Designing a nanobody against formamidopyrimidine-DNA glycosylase

Target, a DNA repair enzyme from Pseudomonadota: MPELPEVETTIRGLSEVLMGEKIIDVKVRRASLRRPIPSDIQERLIGSTIISLSRRAKYGIIVNDRDDALIFHLGMSGRWKINPENFEKHDHFVLQTKNNFIVSLYDPRRFGSLDLVKKNQLLEWSYFRNIGPEPLTGNFNPEYLQKKLFSSSAPIKKILLDQKVVAGIGNIYACEALHQAKIHPQRPSKNLNFDEITSLVFSIKNILQKAIAEGGSTLKDYARPNGELGYFSTKFKVYGKEGEQCECGHTIERYTLGGRSTFLCSSCQK

Starting nanobody: DVQLQASGGGSVQAGGSLRLSCVASQNDIYKFMMGWYRQVPGSQRERVALIFRRRTGYAGSVEGRFTISRDNAKNSIYLQMNNLKPEDSAVYYCRATFFQDYWGQGTQVTVSS

The two are predicted to dock like this:
């Protein structure tokens, strides 16, 4: 499932061909993904010029010169392609620019989404309204996280997955960050001391920055829009490595918790 | 690692032509997104032309005058620049993207009026 690093890498790749470009054609090849694609999307996008591309949590945001924001979520299997040689069955949405480049949204499982919202309504858009701070900004810091944790008996991993607490972290990067910080994922959140919280915030930022630098994690369907793979999966310490040895020599364990696999080293993580 | 060597710059009168070349150190350049960028001192580097797979794209200021091409057998891209204008004077850089961004050293183009 694409998380913050995969979406960030996707936006950077799309920017290479879309920033400042006029859209001359839009094809909607399937009427709905997780929900209906806006029926007026062709009318609102064709003839417009793209003026910014950005990310919020796990959403990509593409704004045109008509103050329309095209918002995408990649779901579990979504990715953008640049200049595909052929359109496949699951290439559901296609843009063509005046400079003759084509981008297409490929999503075999159709768990992603496309929405079109006025830019001045983005902060109040229901999917954005309650999202927590971006983890790579100063608004996510040990003092902030301590306030979120001090009265909660919930496992720390559950809190990190809560998008209202911190934006864009999913199962992969929660497991990797908790391992680096040496914190057991089932620790009651209120039991983390300030030094542990400080280490966790640092580890989150460090892991996400490394993942972005490596182009994200390719596990199944994810790739950068130009077809390049993400290589952070070769740097995993625990995720998907149950039964293998941790760097400390002990065996990596797997628990299924709340329908999600959790990977840890119980020797390193207390 | 991909190493890129750009060449073909020089001085020319307005209305003239130049052909830039960029040779890559690796085979199979078809899979790279490649392009030409230019920079005037004190300005940001601007995109001039792109080639990826079977499509090319151009900045509006050079459309119809410049042509990007690729020769896979020679691991090279080219920029044919026709009807040159003084405002085309800049340092020209080639770029390739596959796993990382790779930049060639610049080649100076000077167009006199």
């Amino acid at each position: 499932m694409p998380e913050l690093p995969e979406v960030e890498t996707t936006i950077r790749g799309l920017s290479e061909v879309l920033m400042g470009e006029k859209i001359i054609d839009v094809k909607v090849r399937r009427a709905s993904l997780r929900r209906p694609i806006p029926s007026d999307i062709q009318e609102r996008l064709i003839g417009s010029t793209i003026i910014s591309l950005s990310r919020r949590a796990k959403y990509g945001i593409i704004v045109n010169d008509r103050d329309d924001a095209l918002i995408f979520h990649l779901g579990m299997s979504g990715r953008w392609k640049i200049n595909p040689e052929n359109f496949e069955k699951h290439d559901h949405f296609v843009l063509q620019t005046k400079n003759n480049f084509i981008v297409s949204l490929y999503d075999p499982r159709r768990f992603g989404s496309l929405d079109l919202v006025k830019k001045n309504q983005l902060l109040e858009w229901s999917y954005f309204r309650n999202i927590g701070p971006e983890p790579l900004t100063g608004n996510f810091n040990p003092e902030y996280l301590q306030k979120k944790l001090f009265s909660s008996s919930a496992p720390i991993k559950k809190i990190l997955l809560d998008q209202k607490v911190v934006a864009g972290i999913g199962n992969i990067y929660a497991c990797e960050a908790l391992h680096q910080a040496k914190i057991h994922p089932q620790r009651p959140s209120k039991n983390l001391n300030f030094d542990e919280i400080t280490s966790l915030v640092f580890s989150i930022k460090n892991i996400l920055q490394k993942a972005i630098a490596e182009g994200g994690s390719t596990l199944k369907d994810y790739a950068r829009p130009n077809g390049e793979l993400g290589y952070f999966s070769t740097k995993f310490k625990v995720y998907g490595k149950e039964g293998e040895q941790c760097e400390c020599g002990h065996t990596i364990e797997r628990y299924t918790l709340g329908g999600r696999s959790t990977f840890l080293c119980s020797s390193c993580q207390k | 690692d991909v190493q890129l060597q750009a060449s073909g710059g020089g001085s020319v009168q307005a209305g003239g032509s130049l052909r830039l070349s960029c040779v890559a150190s690796q085979n199979d350049i078809y899979k790279f997104m490649m392009g030409w960028y230019r920079q005037v001192p004190g300005s940001q580097r601007e995109r001039v032309a792109l080639i990826f797979r079977r499509r090319t794209g151009y900045a509006g200021s050079v459309e119809g005058r410049f042509t990007i091409s690729r020769d896979n057998a020679k691991n090279s891209i080219y920029l044919q620049m026709n009807n040159l204008k003084p405002e085309d004077s800049a340092v020209y850089y080639c770029r390739a993207t596959f796993f990382q961004d790779y930049w060639g050293q610049g080649t100076q183009v000077t167009v006199s009026s």

The site spans a target helix carrying G13, E16 and V17, strand residues I82, F101 and I102, and loops around N83, N100 and N226. It combines hydrophobic surface with the acidic side chains of E16, E21, E85 and E228. Residues are numbered sequentially along each chain, not by an antibody scheme. All structures and binding changes here are a model's predictions rather than observations. Each variant is compared with its parent, the best design so far.

1. F52->Y, in CDR2, is predicted to bind worse. The parent's phenylalanine lies against target I82, N83, F101 and N226, and its backbone hydrogen-bonds to N83. The variant cannot be placed reliably, perhaps because the added hydroxyl is hard to accommodate in this partly hydrophobic spot.

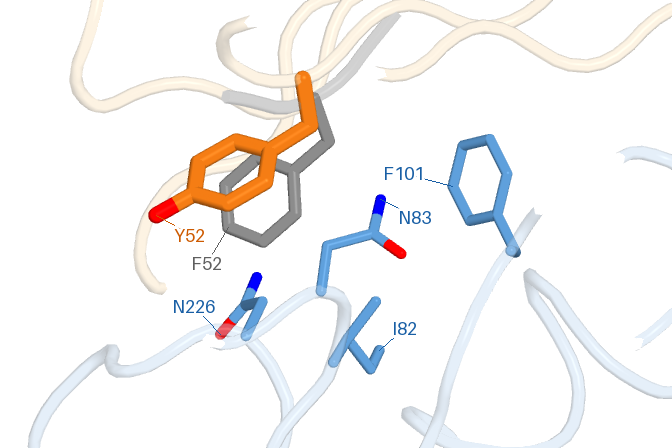
F52->Y laid onto the parent's pose near target I82, N83, F101 and N226, with the old side chain gray, the new one orange and target residues blue. Only one of the repeated predictions is pictured each time, with dashes for its possible hydrogen bonds; some don't hold up in repeat predictions, and the text doesn't count them.

2. F98->L, in CDR3, leaves predicted binding essentially unchanged. Leucine keeps the phenylalanine's contact with target E228 and adds a backbone hydrogen bond to R224. The ring seems dispensable in this pose, but the parent is retained.

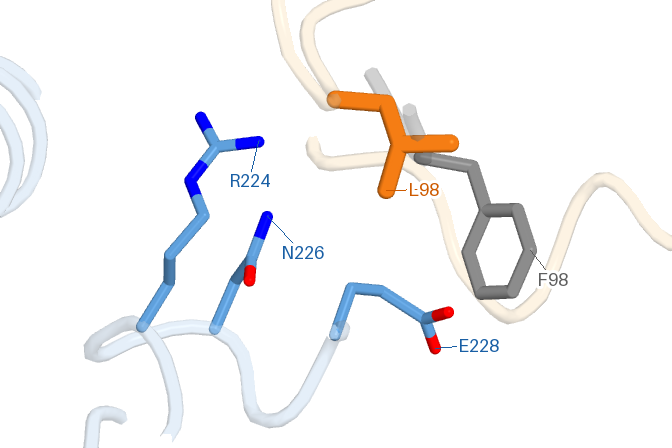
F98->L beside target R224, N226 and E228.

3. F99->Y + Q100->R, in CDR3, is predicted to bind better and becomes the parent. Tyrosine preserves the backbone hydrogen bond to target E228 and the contact with Y231, and now also rests against E228. Neither glutamine nor arginine at 100 touches the target consistently, though a positive charge may suit the acidic surroundings. The two contributions cannot be separated.

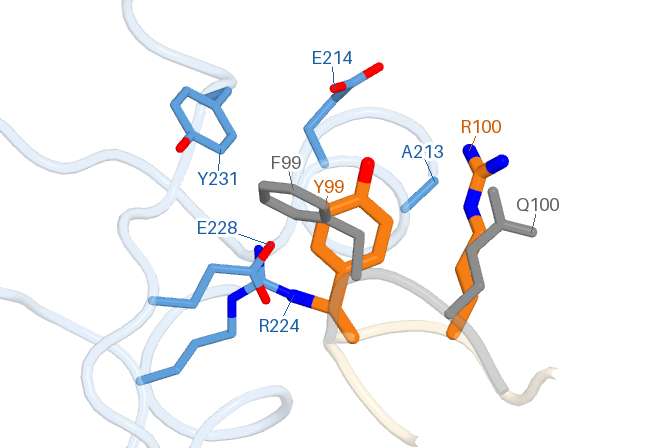
F99->Y + Q100->R near target E214, E228 and Y231, with the old binder laid onto the new pose.

4. R53->Y, in CDR2, is a poorer predicted binder. Arginine donates a hydrogen bond to the backbone of target N226, whereas the tyrosine variant has no dependable pose. A rigid ring probably cannot reproduce the reach of that flexible, charged side chain.

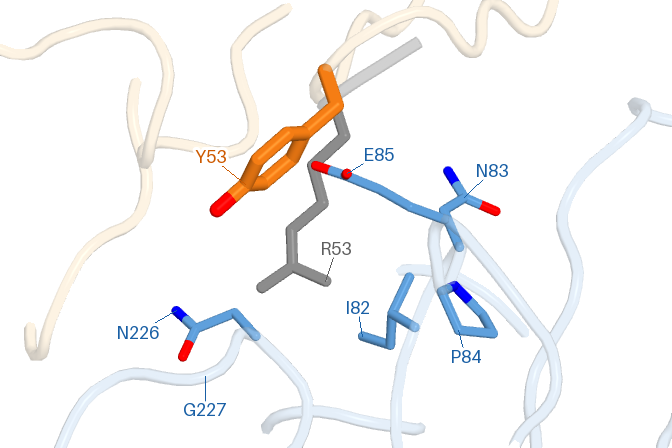
R53->Y laid onto the parent's pose near target N83, E85 and N226.

5. F52->I brings a large predicted loss. Phenylalanine covers target I82, F101 and N226 from CDR2, but with isoleucine the model finds no convincing arrangement. Hydrophobicity alone appears insufficient: branching next to the backbone may fit poorly or disturb the backbone hydrogen bond to N83.

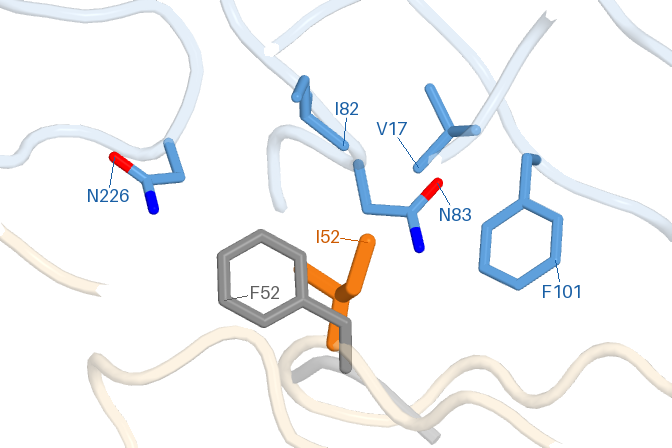
F52->I among target I82, N83, F101 and N226.

6. T97->G, in CDR3, improves predicted binding and is carried forward. Threonine only grazes target N226 and glycine makes no lasting contact, so the effect looks indirect. Binder K31 gains a backbone hydrogen bond to N226, M33 reaches target F101, and F52 settles against N83. Meanwhile, binder F98 loses its contact with E228, and Y99 its backbone hydrogen bond there. Glycine's flexibility may let the loop reseat.

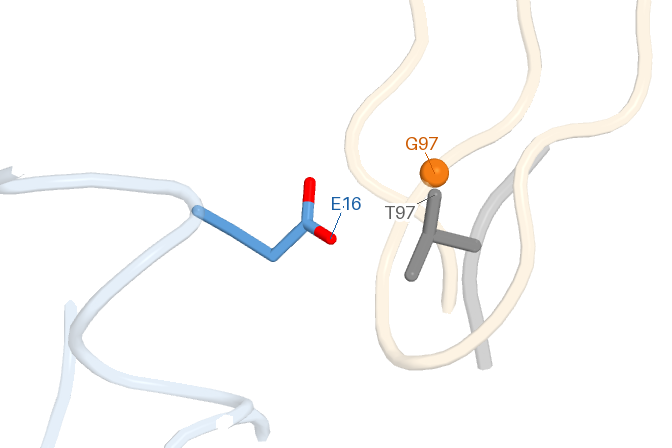
T97->G near target E16.

7. G57->A, in CDR2, makes no clear difference to predicted binding and is not kept. The new methyl group firms up a marginal contact with target N99 and F101, and binder R55 also meets F101. However, binder R53 loses a hydrogen bond to the backbone of I82, which may cancel the benefit.

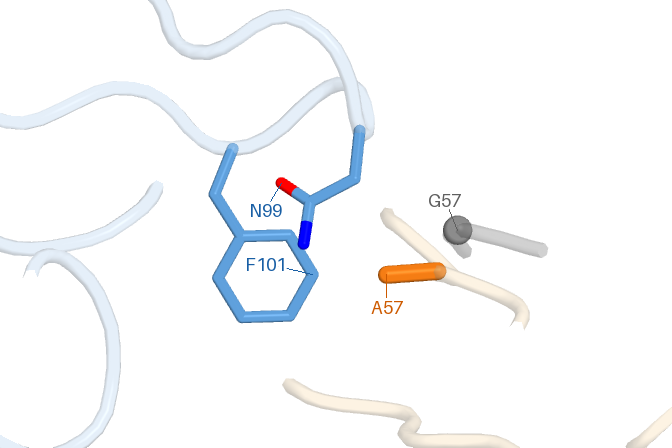
G57->A beside target N99 and F101.

8. R53->G is much less likely to bind, by the model. In this parent, the CDR2 arginine hydrogen-bonds to the backbones of target I82 and N226 and leans on N83. Glycine offers no side chain, and the pose becomes uncertain. Together with the tyrosine result, this suggests that arginine's bridging of separate target segments matters.

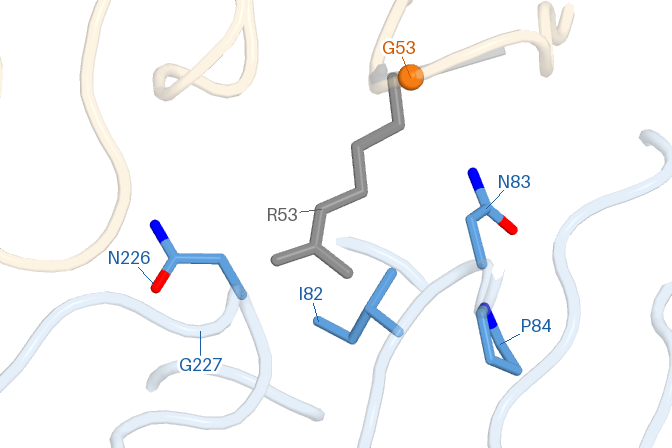
R53->G near target I82, N83 and N226.

9. R95->S, at the base of CDR3, is predicted to bind far worse. Arginine forms a salt bridge with target E16 on the helix. Serine is too short and uncharged to replace it, a likely reason why no reliable complex emerges.

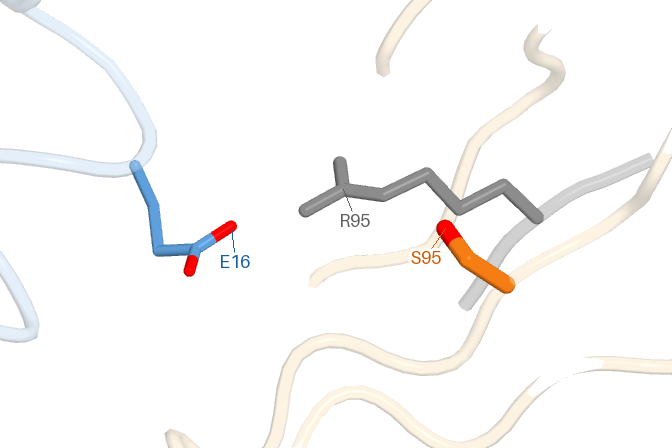
R95->S near target E16.

10. R54->F + F98->Y sharply reduces predicted binding. In CDR2, R54 forms a salt bridge with target E85. In CDR3, F98 by now lies among target G13, E16, V17, I82 and N226. The variant's placement is unresolved, and the lost charge pair, a hydroxyl in partly nonpolar surroundings, or both could be responsible.

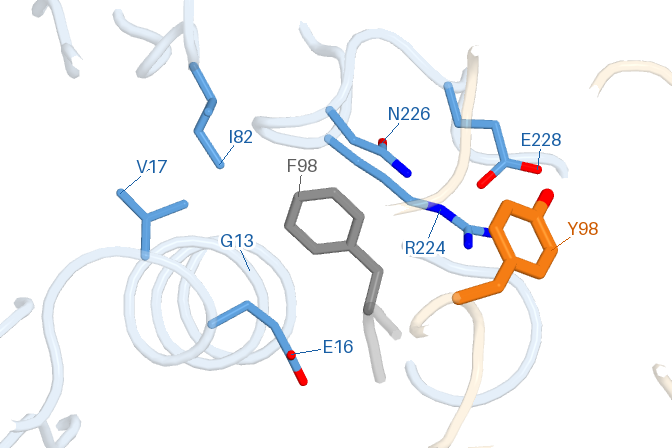
F98->Y laid onto the parent's pose among target G13, E16, V17, I82 and N226.

11. R55->S + G97->N is a much poorer predicted binder. From CDR2, R55 stretches along target N83 and I102 and hydrogen-bonds to both the backbone and side chain of N100. Serine lacks that reach, while asparagine may restrict CDR3 where glycine makes no steady contact. With no trustworthy pose, neither change can be singled out.

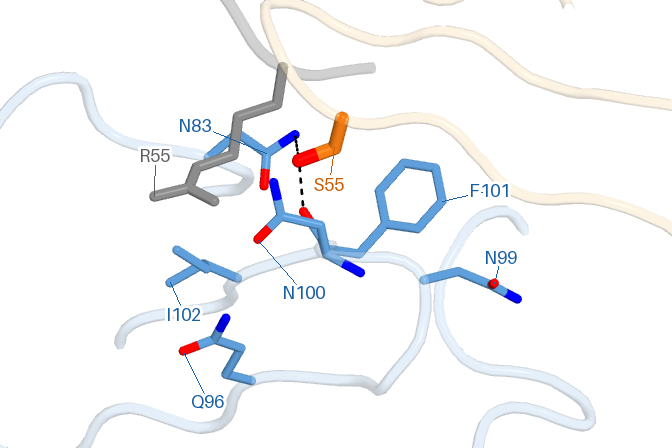
R55->S near target N83, N100, F101 and I102.

12. G57->I + R95->P gives a large predicted loss, and the binder's position is again uncertain. Isoleucine adds bulk where the CDR2 glycine just brushes target N99 and F101. Proline removes the salt bridge to E16 and constrains the base of CDR3. Since R95->S alone is very damaging, losing the arginine could suffice, leaving isoleucine's effect unknown.

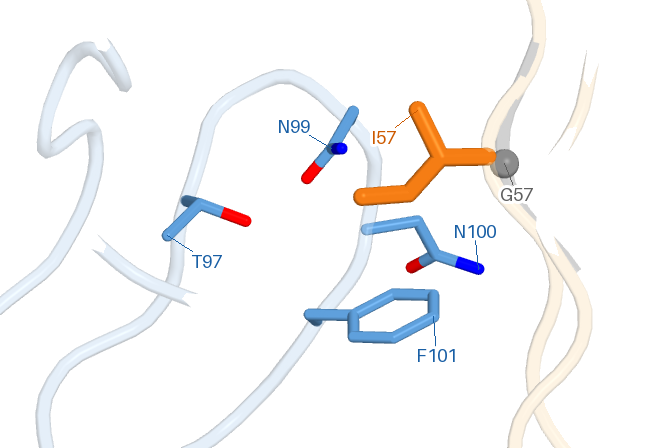
G57->I laid onto the parent's pose near target N99 and F101.

13. F52->L + D101->A is predicted to bind far better and becomes the parent. In CDR2, leucine keeps the contacts with target I82 and F101 and the backbone hydrogen bond to N83, while giving up packing against N83 and N226. Unlike isoleucine, it branches away from the backbone, and unlike tyrosine, it is wholly nonpolar. In CDR3, alanine makes no persistent contact but removes a negative charge near target E16, plausibly relieving repulsion.

Binder framework residue Y37 now hydrogen-bonds to E16, while Y30 and F32 in CDR1 gain packing against target E85 and E228, respectively. The K31 and M33 contacts gained in variant 6 disappear, as does R53's bond to I82. Neither change is tested alone, so the credit belongs to the pair.

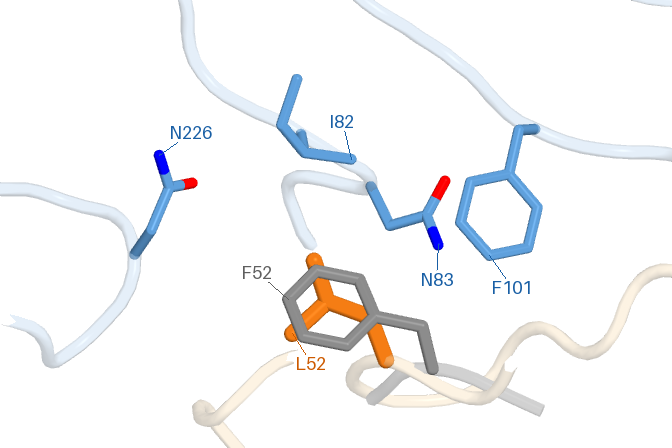
F52->L among target I82, N83, F101 and N226.

14. R55->Y + T56->I, in CDR2, is far less likely to bind, by the model. Tyrosine lies against target N83, N100, F101 and I102 but lacks arginine's hydrogen bonds to N100. Isoleucine, like threonine, hardly engages the target. Binder Y30 and R47 also lose packing against target E85 and E21, respectively. Extra ring contact may be a poor substitute for hydrogen bonds, although the change at 56 could also contribute.

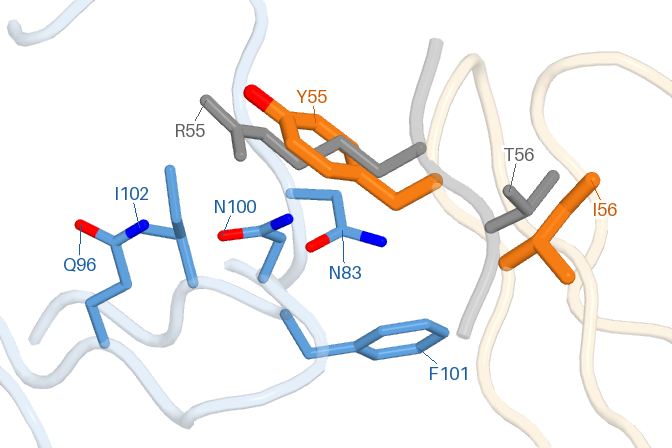
R55->Y + T56->I near target N83, N100, F101 and I102.

15. T56->D greatly reduces predicted binding. Both residues only skim target N99, N100 and F101 from CDR2, so local contacts do not explain the result. Farther away, binder Y30 loses its hydrogen bond and packing with E85, and R47 its packing against E21. An added negative charge may unsettle the approach to this acidic site.

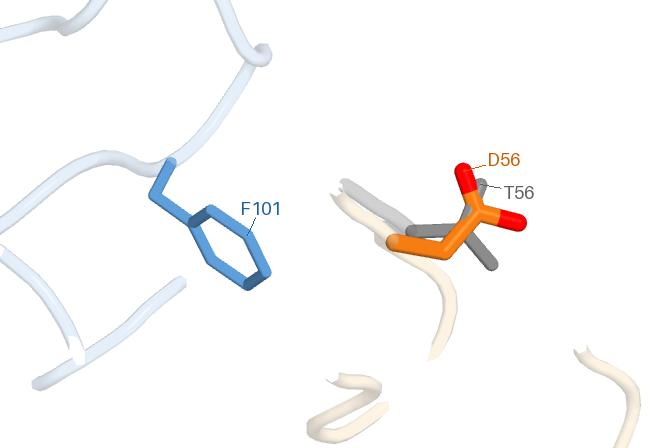
T56->D beside target F101.

The best design is variant 13, which carries F52->L + T97->G + F99->Y + Q100->R + D101->A. It is predicted to bind far better than the start, with a confidently modelled interface.

Final nanobody: DVQLQASGGGSVQAGGSLRLSCVASQNDIYKFMMGWYRQVPGSQRERVALILRRRTGYAGSVEGRFTISRDNAKNSIYLQMNNLKPEDSAVYYCRAGFYRAYWGQGTQVTVSS

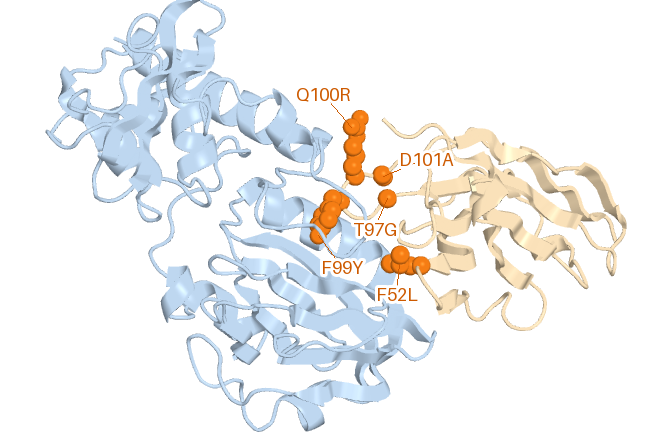
The final complex, with the target pale blue, the binder pale orange and side chains that differ from the start as orange spheres.

The predictions favor a binder that meets this target's glutamates with positive charge and hydrogen-bond donors. In the final model, framework R47 pairs with target E21, R53 and R54 with E85, and R100 with E214. Binder Y30 hydrogen-bonds to E85 and Y37 to E16, while R95 now lies against E16 without its earlier salt bridge. The long side chains of R53 and R55 also reach the target backbone at P225 and N100, respectively.

Nonpolar binder residues complete the interface: L50 and L52 cover target F101, with L52 also meeting I82, and F98 lies against G13, L14 and I82. A glycine at 97 appears to help seat CDR3, where Y99 spans target T9, T10, G215, R224 and E228, and the backbone of residues 98 to 100 hydrogen-bonds to E228.

The model disfavors tyrosine or isoleucine at binder position 52, aspartate at 56, and the tested replacements of R53 and R95. On the less direct evidence of paired changes, it also favors keeping R54 and R55 and avoiding an acidic residue at 101.